Student: The target is a bacterial resolvase/invertase-type recombinase catalytic domain-containing protein: MNIGYARVSTSGQDLELQRQLLTQSGCARIFEEKISGAKMERPELMRLLDHLRPGDVVVVSRLDRLARSTIDLLSIAEQLNRLGAGLQSLSEPWLSFSEDDRTI

The starting nanobody, numbered sequentially along its chain, is: EVQLVESGGGLVQAGGSLRLSCAASGSTSNRLITRWYRQAPGKQRELVASIYLPGLIHYVDSVKGRFTISRDNAENTLYLQMNSLKPEDTAVYYCWDRLYDGELRDYWGQGTQVTVSS

Tutor: The structures and binding effects here are model predictions, so experiments might show something different.

Student: For the Y52F variant, which way does predicted binding move?

Tutor: Sharply downward. The binder's Tyr52, in CDR2, rests against the target's Met46, Leu49 and Asp50, hydrogen-bonds to Asp50, and makes a backbone hydrogen bond to Gln79. Phenylalanine keeps the ring but lacks the hydroxyl, and the variant has no reliable pose. The bond to Asp50 probably helps anchor the loop.

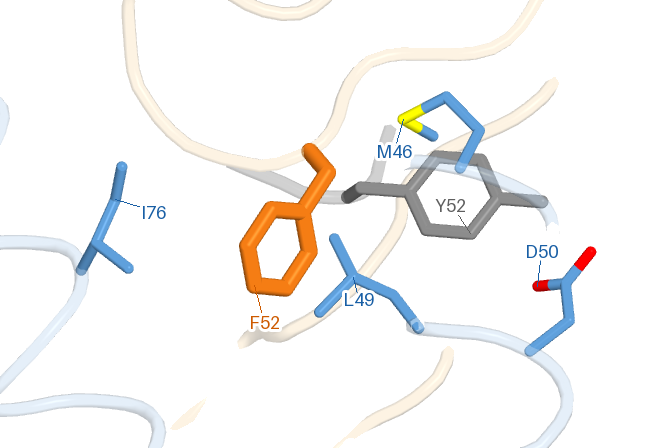
Y52F near the target's Met46, Leu49 and Asp50, with the old side chain gray, the new one orange and target residues blue. Dashes in these pictures mark polar contacts in a single prediction; some don't hold up in repeat predictions, and the text doesn't count them.

Student: How does L56E affect the binder's recognition of the target?

Tutor: Predicted recognition suffers badly. Leu56, also in CDR2, lies against the target's Arg42, Leu45 and Met46. With glutamate, no dependable complex emerges. Despite the nearby arginine, this patch seems to need a nonpolar partner, and a carboxylate is costly to strip of water.

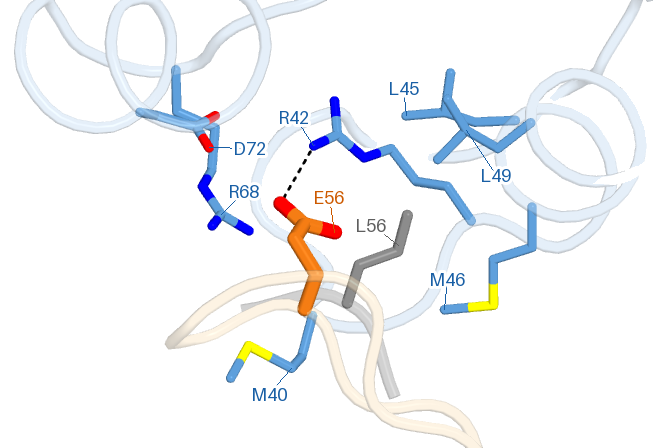
L56E with the target's Arg42, Leu45 and Met46.

Student: Is binding gained or reduced with Y52R?

Tutor: Greatly reduced in the prediction, with no convincing placement of the binder. Arginine could in principle pair with the target's Asp50, but it gives up the ring that covers Met46 and Leu49. An opposite charge is apparently no replacement for tyrosine's fit.

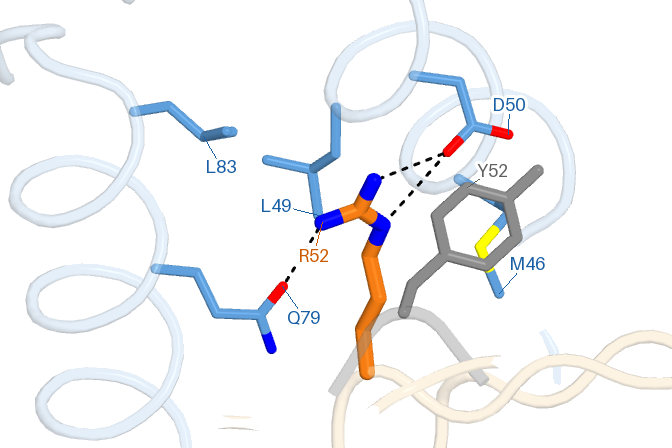
Y52R with the target's Met46, Leu49, Asp50 and Gln79.

Student: Does binding rise after L56F?

Tutor: No, it is predicted to fall, though less than with glutamate. Phenylalanine is hydrophobic like leucine, yet the pose becomes uncertain. I infer that shape matters too, and that a broad ring fits poorly where leucine meets the target's Arg42, Leu45 and Met46.

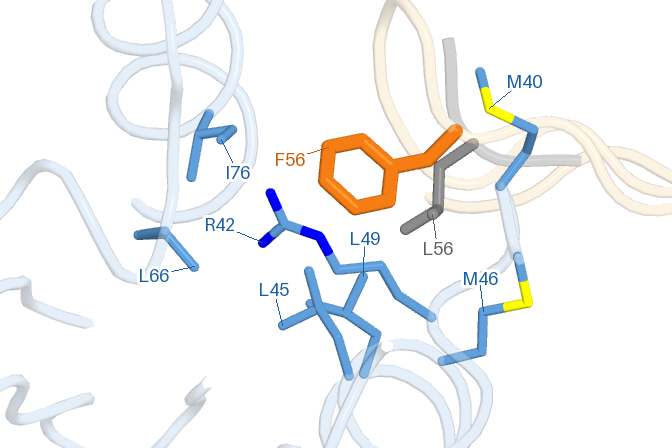
L56F with the target's Arg42, Leu45, Met46 and Leu49.

Student: Could Y100F give the binder a tighter hold?

Tutor: No, the modelled hold is looser. Tyr100, in CDR3, sits against the target's Pro54 and Leu83. Phenylalanine keeps those contacts and adds the target's Arg82, while the binder's Arg98 is no longer close to the like-charged target Arg53. These changes sound harmless, so the contacts don't explain the decline.

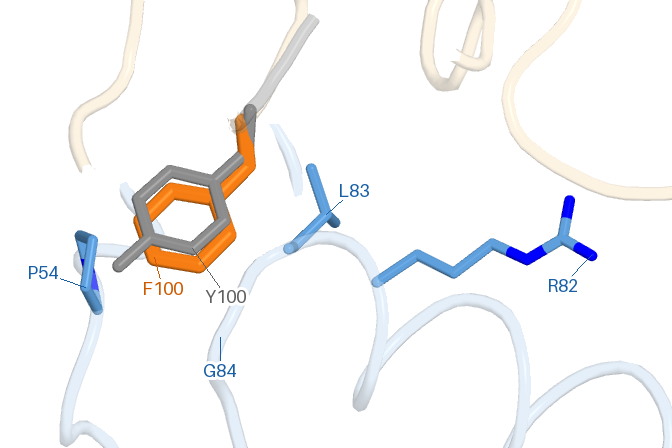
Y100F with the target's Pro54, Arg82 and Leu83.

Student: In which direction does T34M move binding?

Tutor: Upward: predicted binding improves, and this becomes the baseline. Neither threonine nor methionine at this CDR1 position touches the target consistently, but other contacts shift. The binder's Leu53 trades the target's Ile76 for Glu78 and gains a backbone hydrogen bond to Gln79. The binder's Arg98 now hydrogen-bonds to the backbone of the target's Asp50 and is clear of the target's Arg53. Methionine may fill space within the nanobody and so reposition its loops.

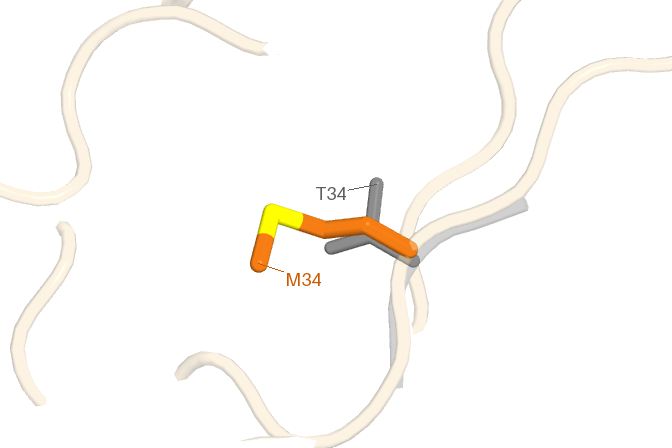
T34M, with no target residue close enough to be drawn.

Student: With Met34 in place, what does L104V do to recognition?

Tutor: Recognition is predicted to suffer. Leu104, in CDR3, reaches the target's Pro54 and Leu83, whereas the shorter valine meets only the target's Arg53. CDR1 also loses backbone hydrogen bonds, from Arg31 to the target's Arg82 and from Leu32 to its Gln79. Leucine's extra reach may help seat this whole side of the binder.

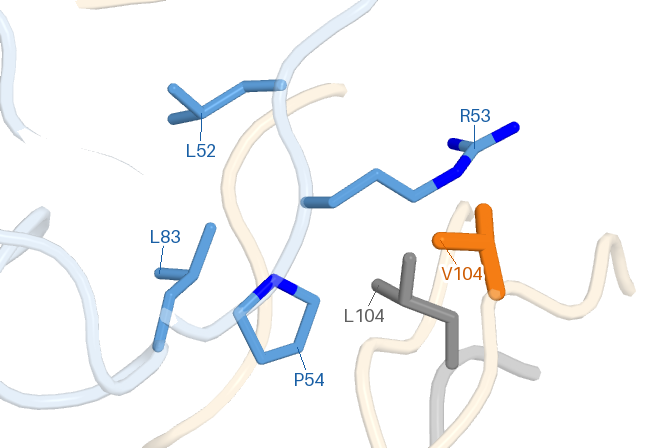
L104V with the target's Arg53, Pro54 and Leu83.

Student: Does R98Y gain binding or reduce it?

Tutor: It reduces computed binding severely, leaving no trustworthy pose. In the baseline, this CDR3 arginine hydrogen-bonds to the backbone of the target's Asp50. A long, flexible donor suits a backbone carbonyl, and a rigid tyrosine probably cannot reach it in the same way.

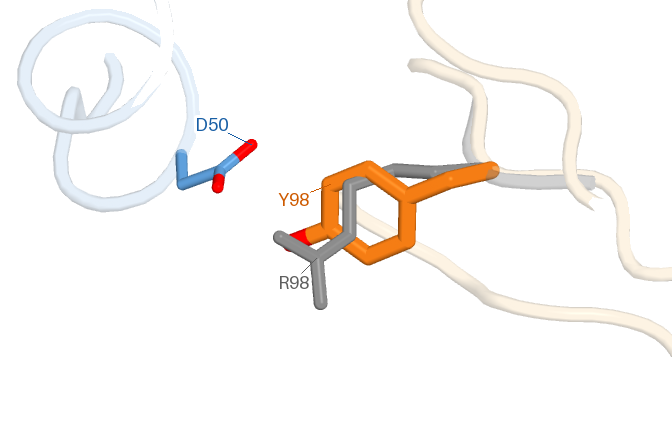
R98Y laid onto the earlier design's pose, with the target's Asp50.

Student: Can you determine whether binding rises after P54D?

Tutor: It falls steeply in the prediction. The binder's own Pro54, in CDR2, nestles against a target helix at Ser75, Ile76 and Gln79. With aspartate, the binder finds no settled position. Pressing a charge against Ile76, with no positive partner among those residues, is a likely cause.

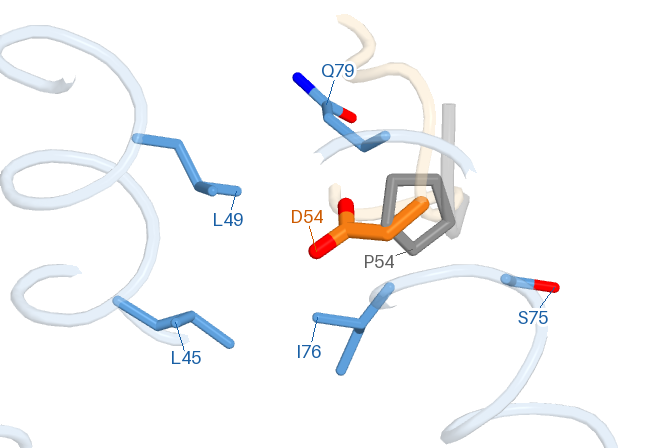
P54D laid onto the earlier design's pose, with the target's Ser75, Ile76 and Gln79.

Student: Might L32I tighten the hold?

Tutor: No, a looser hold is expected. Leu32, in CDR1, leans on the target's Arg82 and Leu83 and makes a backbone hydrogen bond to Gln79. Isoleucine keeps all that and also presses against Gln79, but the binder's Leu104 loses the target's Leu83. Branching closer to the backbone may disturb how these side chains share that surface.

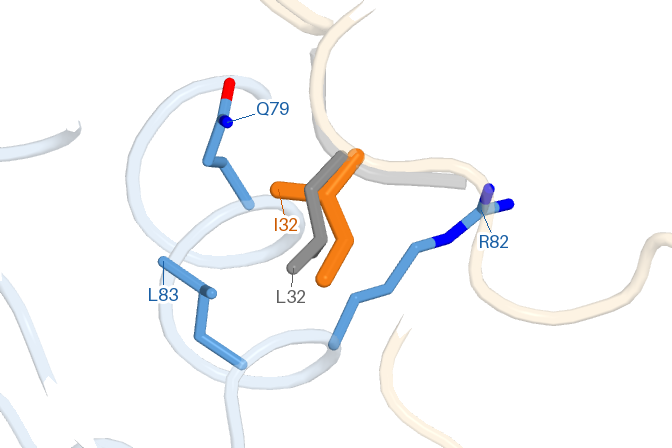
L32I with the target's Gln79, Arg82 and Leu83.

Student: For P54Q, what is the direction of any change in binding?

Tutor: Far downward in the model. Glutamine still touches the target's Ser75 and Ile76 but loses proline's contact with Gln79, and the binder's Leu104 again leaves the target's Leu83. Since glutamine is neutral, charge cannot be the whole problem here. The site seems to disfavor polar or longer side chains.

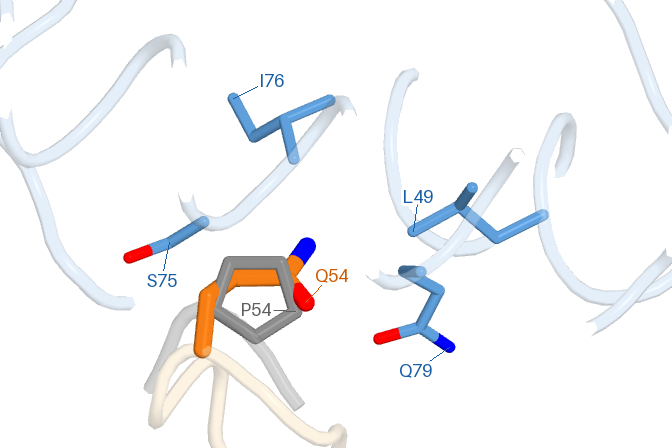
P54Q with the target's Ser75, Ile76 and Gln79.

Student: Help me understand the effect of Y52A on recognition.

Tutor: Predicted recognition suffers greatly, and no credible complex forms. Alanine removes both the ring lying over the target's Met46 and Leu49 and the hydroxyl that can bond to Asp50. Together with the phenylalanine and arginine variants, this suggests the site needs both features.

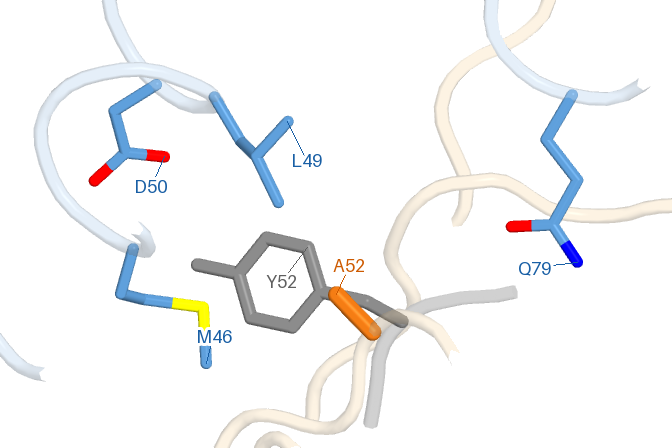
Y52A with the target's Met46, Leu49, Asp50 and Gln79.

Student: With I57A, is binding gained or reduced?

Tutor: Reduced, by prediction. Ile57, in CDR2, contacts the target's Met40, while alanine only grazes Glu41 and Met46. The binder's Leu53 also slips from the target's Glu78 back to Ile76, and Tyr52 takes over its backbone hydrogen bond to Gln79. Isoleucine's bulk probably both covers the methionine and steadies the loop.

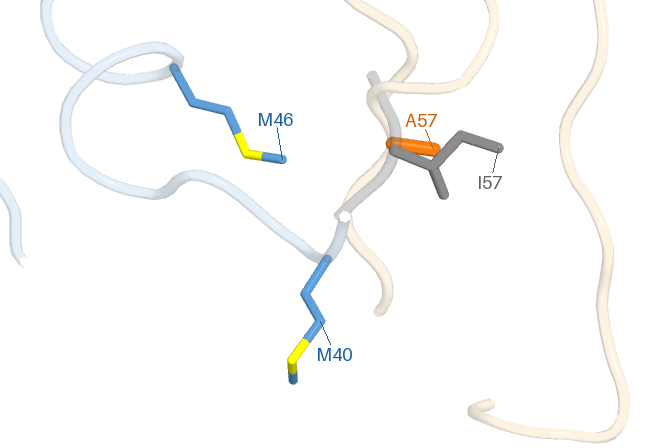
I57A with the target's Met40 and Met46.

Student: Does binding go up after L53I?

Tutor: No, modelled binding goes down. Leu53, in CDR2, lies along the target's Glu78, Gln79 and Arg82. Isoleucine meets Ile76 and Gln79 instead, and the backbone hydrogen bond to Gln79 again passes to the binder's Tyr52. The binder's Arg31 loses its bond to the target's Arg82 as well. The isomers are equal in size, so leucine's shape seems better suited to this helix.

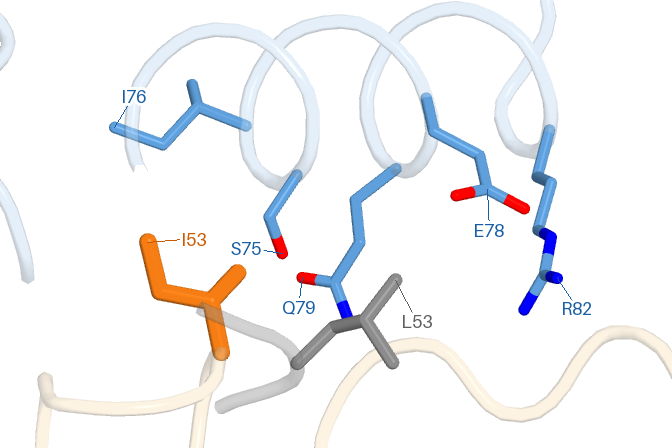
L53I with the target's Ile76, Glu78, Gln79 and Arg82.

Student: Could the hold be tighter with L32R?

Tutor: No, it is predicted to loosen. Arginine only brushes the target's Gln79, giving up leucine's backbone hydrogen bond there and its contacts with Arg82 and Leu83. The binder's Arg31 gains a salt bridge to the target's Glu78, but Arg31 and Leu53 both lose backbone hydrogen bonds. A positive side chain is probably unwelcome beside the target's Arg82 and nonpolar Leu83.

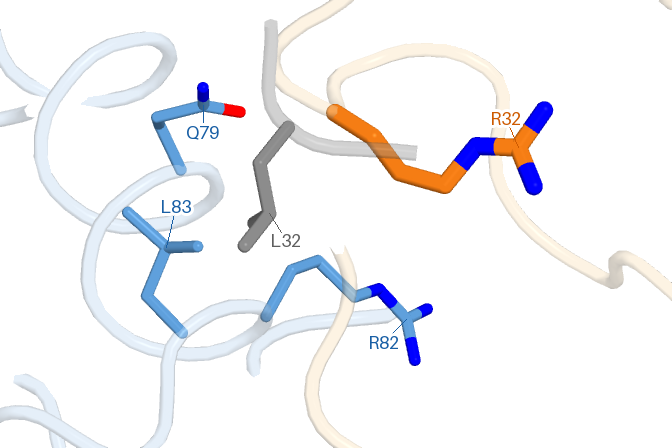
L32R with the target's Gln79, Arg82 and Leu83.

Student: Which way does binding shift for the P54A variant?

Tutor: Upward: computed binding improves, and Ala54 joins Met34 in the baseline. Alanine gives up the target's Ser75 but stays against Ile76 and Gln79, and it adds a backbone hydrogen bond to Gln79. Unlike proline, it has a backbone NH to donate. Aspartate and glutamine have one too, so being small and nonpolar is likely what lets alanine benefit. The gain comes even though the binder's Arg31 loses its bond to the target's Arg82.

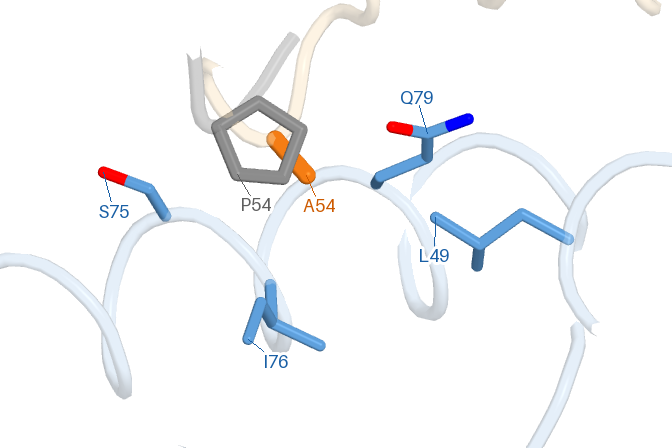
P54A with the target's Ser75, Ile76 and Gln79.

Student: On this baseline, how does Y52F affect recognition?

Tutor: Predicted recognition suffers, though less drastically than in the starting design. This time there is a defined pose, with phenylalanine still against the target's Met46, Leu49 and Gln79, but its contact with Asp50 is gone, hydrogen bond included. The binder's Arg98 forms a salt bridge with Asp50, which apparently does not make up for the hydroxyl. Tyr52 stays.

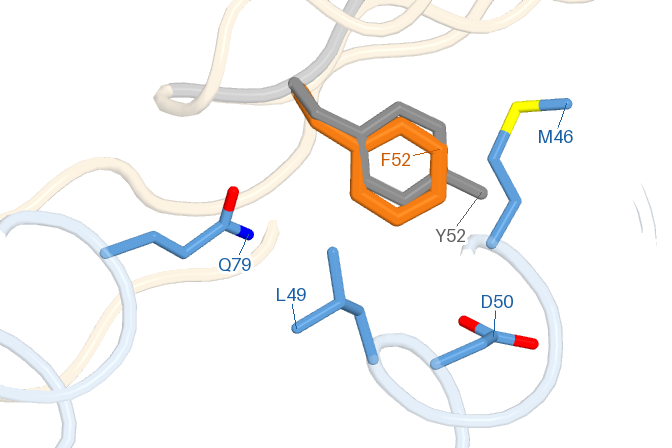
Y52F with the target's Met46, Leu49, Asp50 and Gln79.

Student: Which design comes out best overall?

Tutor: T34M/P54A, predicted to bind far better than the start, with a confidently modelled interface: EVQLVESGGGLVQAGGSLRLSCAASGSTSNRLIMRWYRQAPGKQRELVASIYLAGLIHYVDSVKGRFTISRDNAENTLYLQMNSLKPEDTAVYYCWDRLYDGELRDYWGQGTQVTVSS

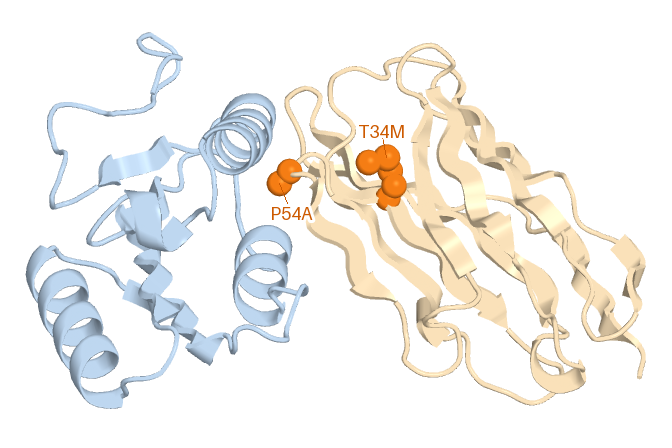
The whole final complex, with the target pale blue, the binder pale orange and the side chains that differ from the start as orange spheres.

Student: So what does this target want from a binder?

Tutor: The predictions favor a close-fitting nonpolar surface with well-placed hydrogen bonds, built around CDR2. The binder's position 52 needs tyrosine, with its ring on the target's Met46 and Leu49 and its hydroxyl available to Asp50. The binder's Arg98 and Arg35 also engage Asp50, and framework Lys64 pairs with the target's Glu41, although Arg35 and Lys64 are untested by substitution.

The target's Gln79 is the other hub, making backbone hydrogen bonds with the binder's Leu32, Leu53 and Ala54. Leucine is preferred at 32 and 53, and a small nonpolar residue with a free NH at 54. Elsewhere, the predictions favor Leu56 against the target's Leu45 and Met46, Tyr100 against its Pro54 and Leu83, and keeping Ile57 and Leu104. Met34 appears to help from behind the interface.

They disfavor charges at binder positions 32, 52, 54 and 56, glutamine at 54, rings at 56 and 98, and shorter side chains at 52, 57 and 104. Even conservative substitutions, leucine to isoleucine or tyrosine to phenylalanine, lower predicted binding wherever they are tried.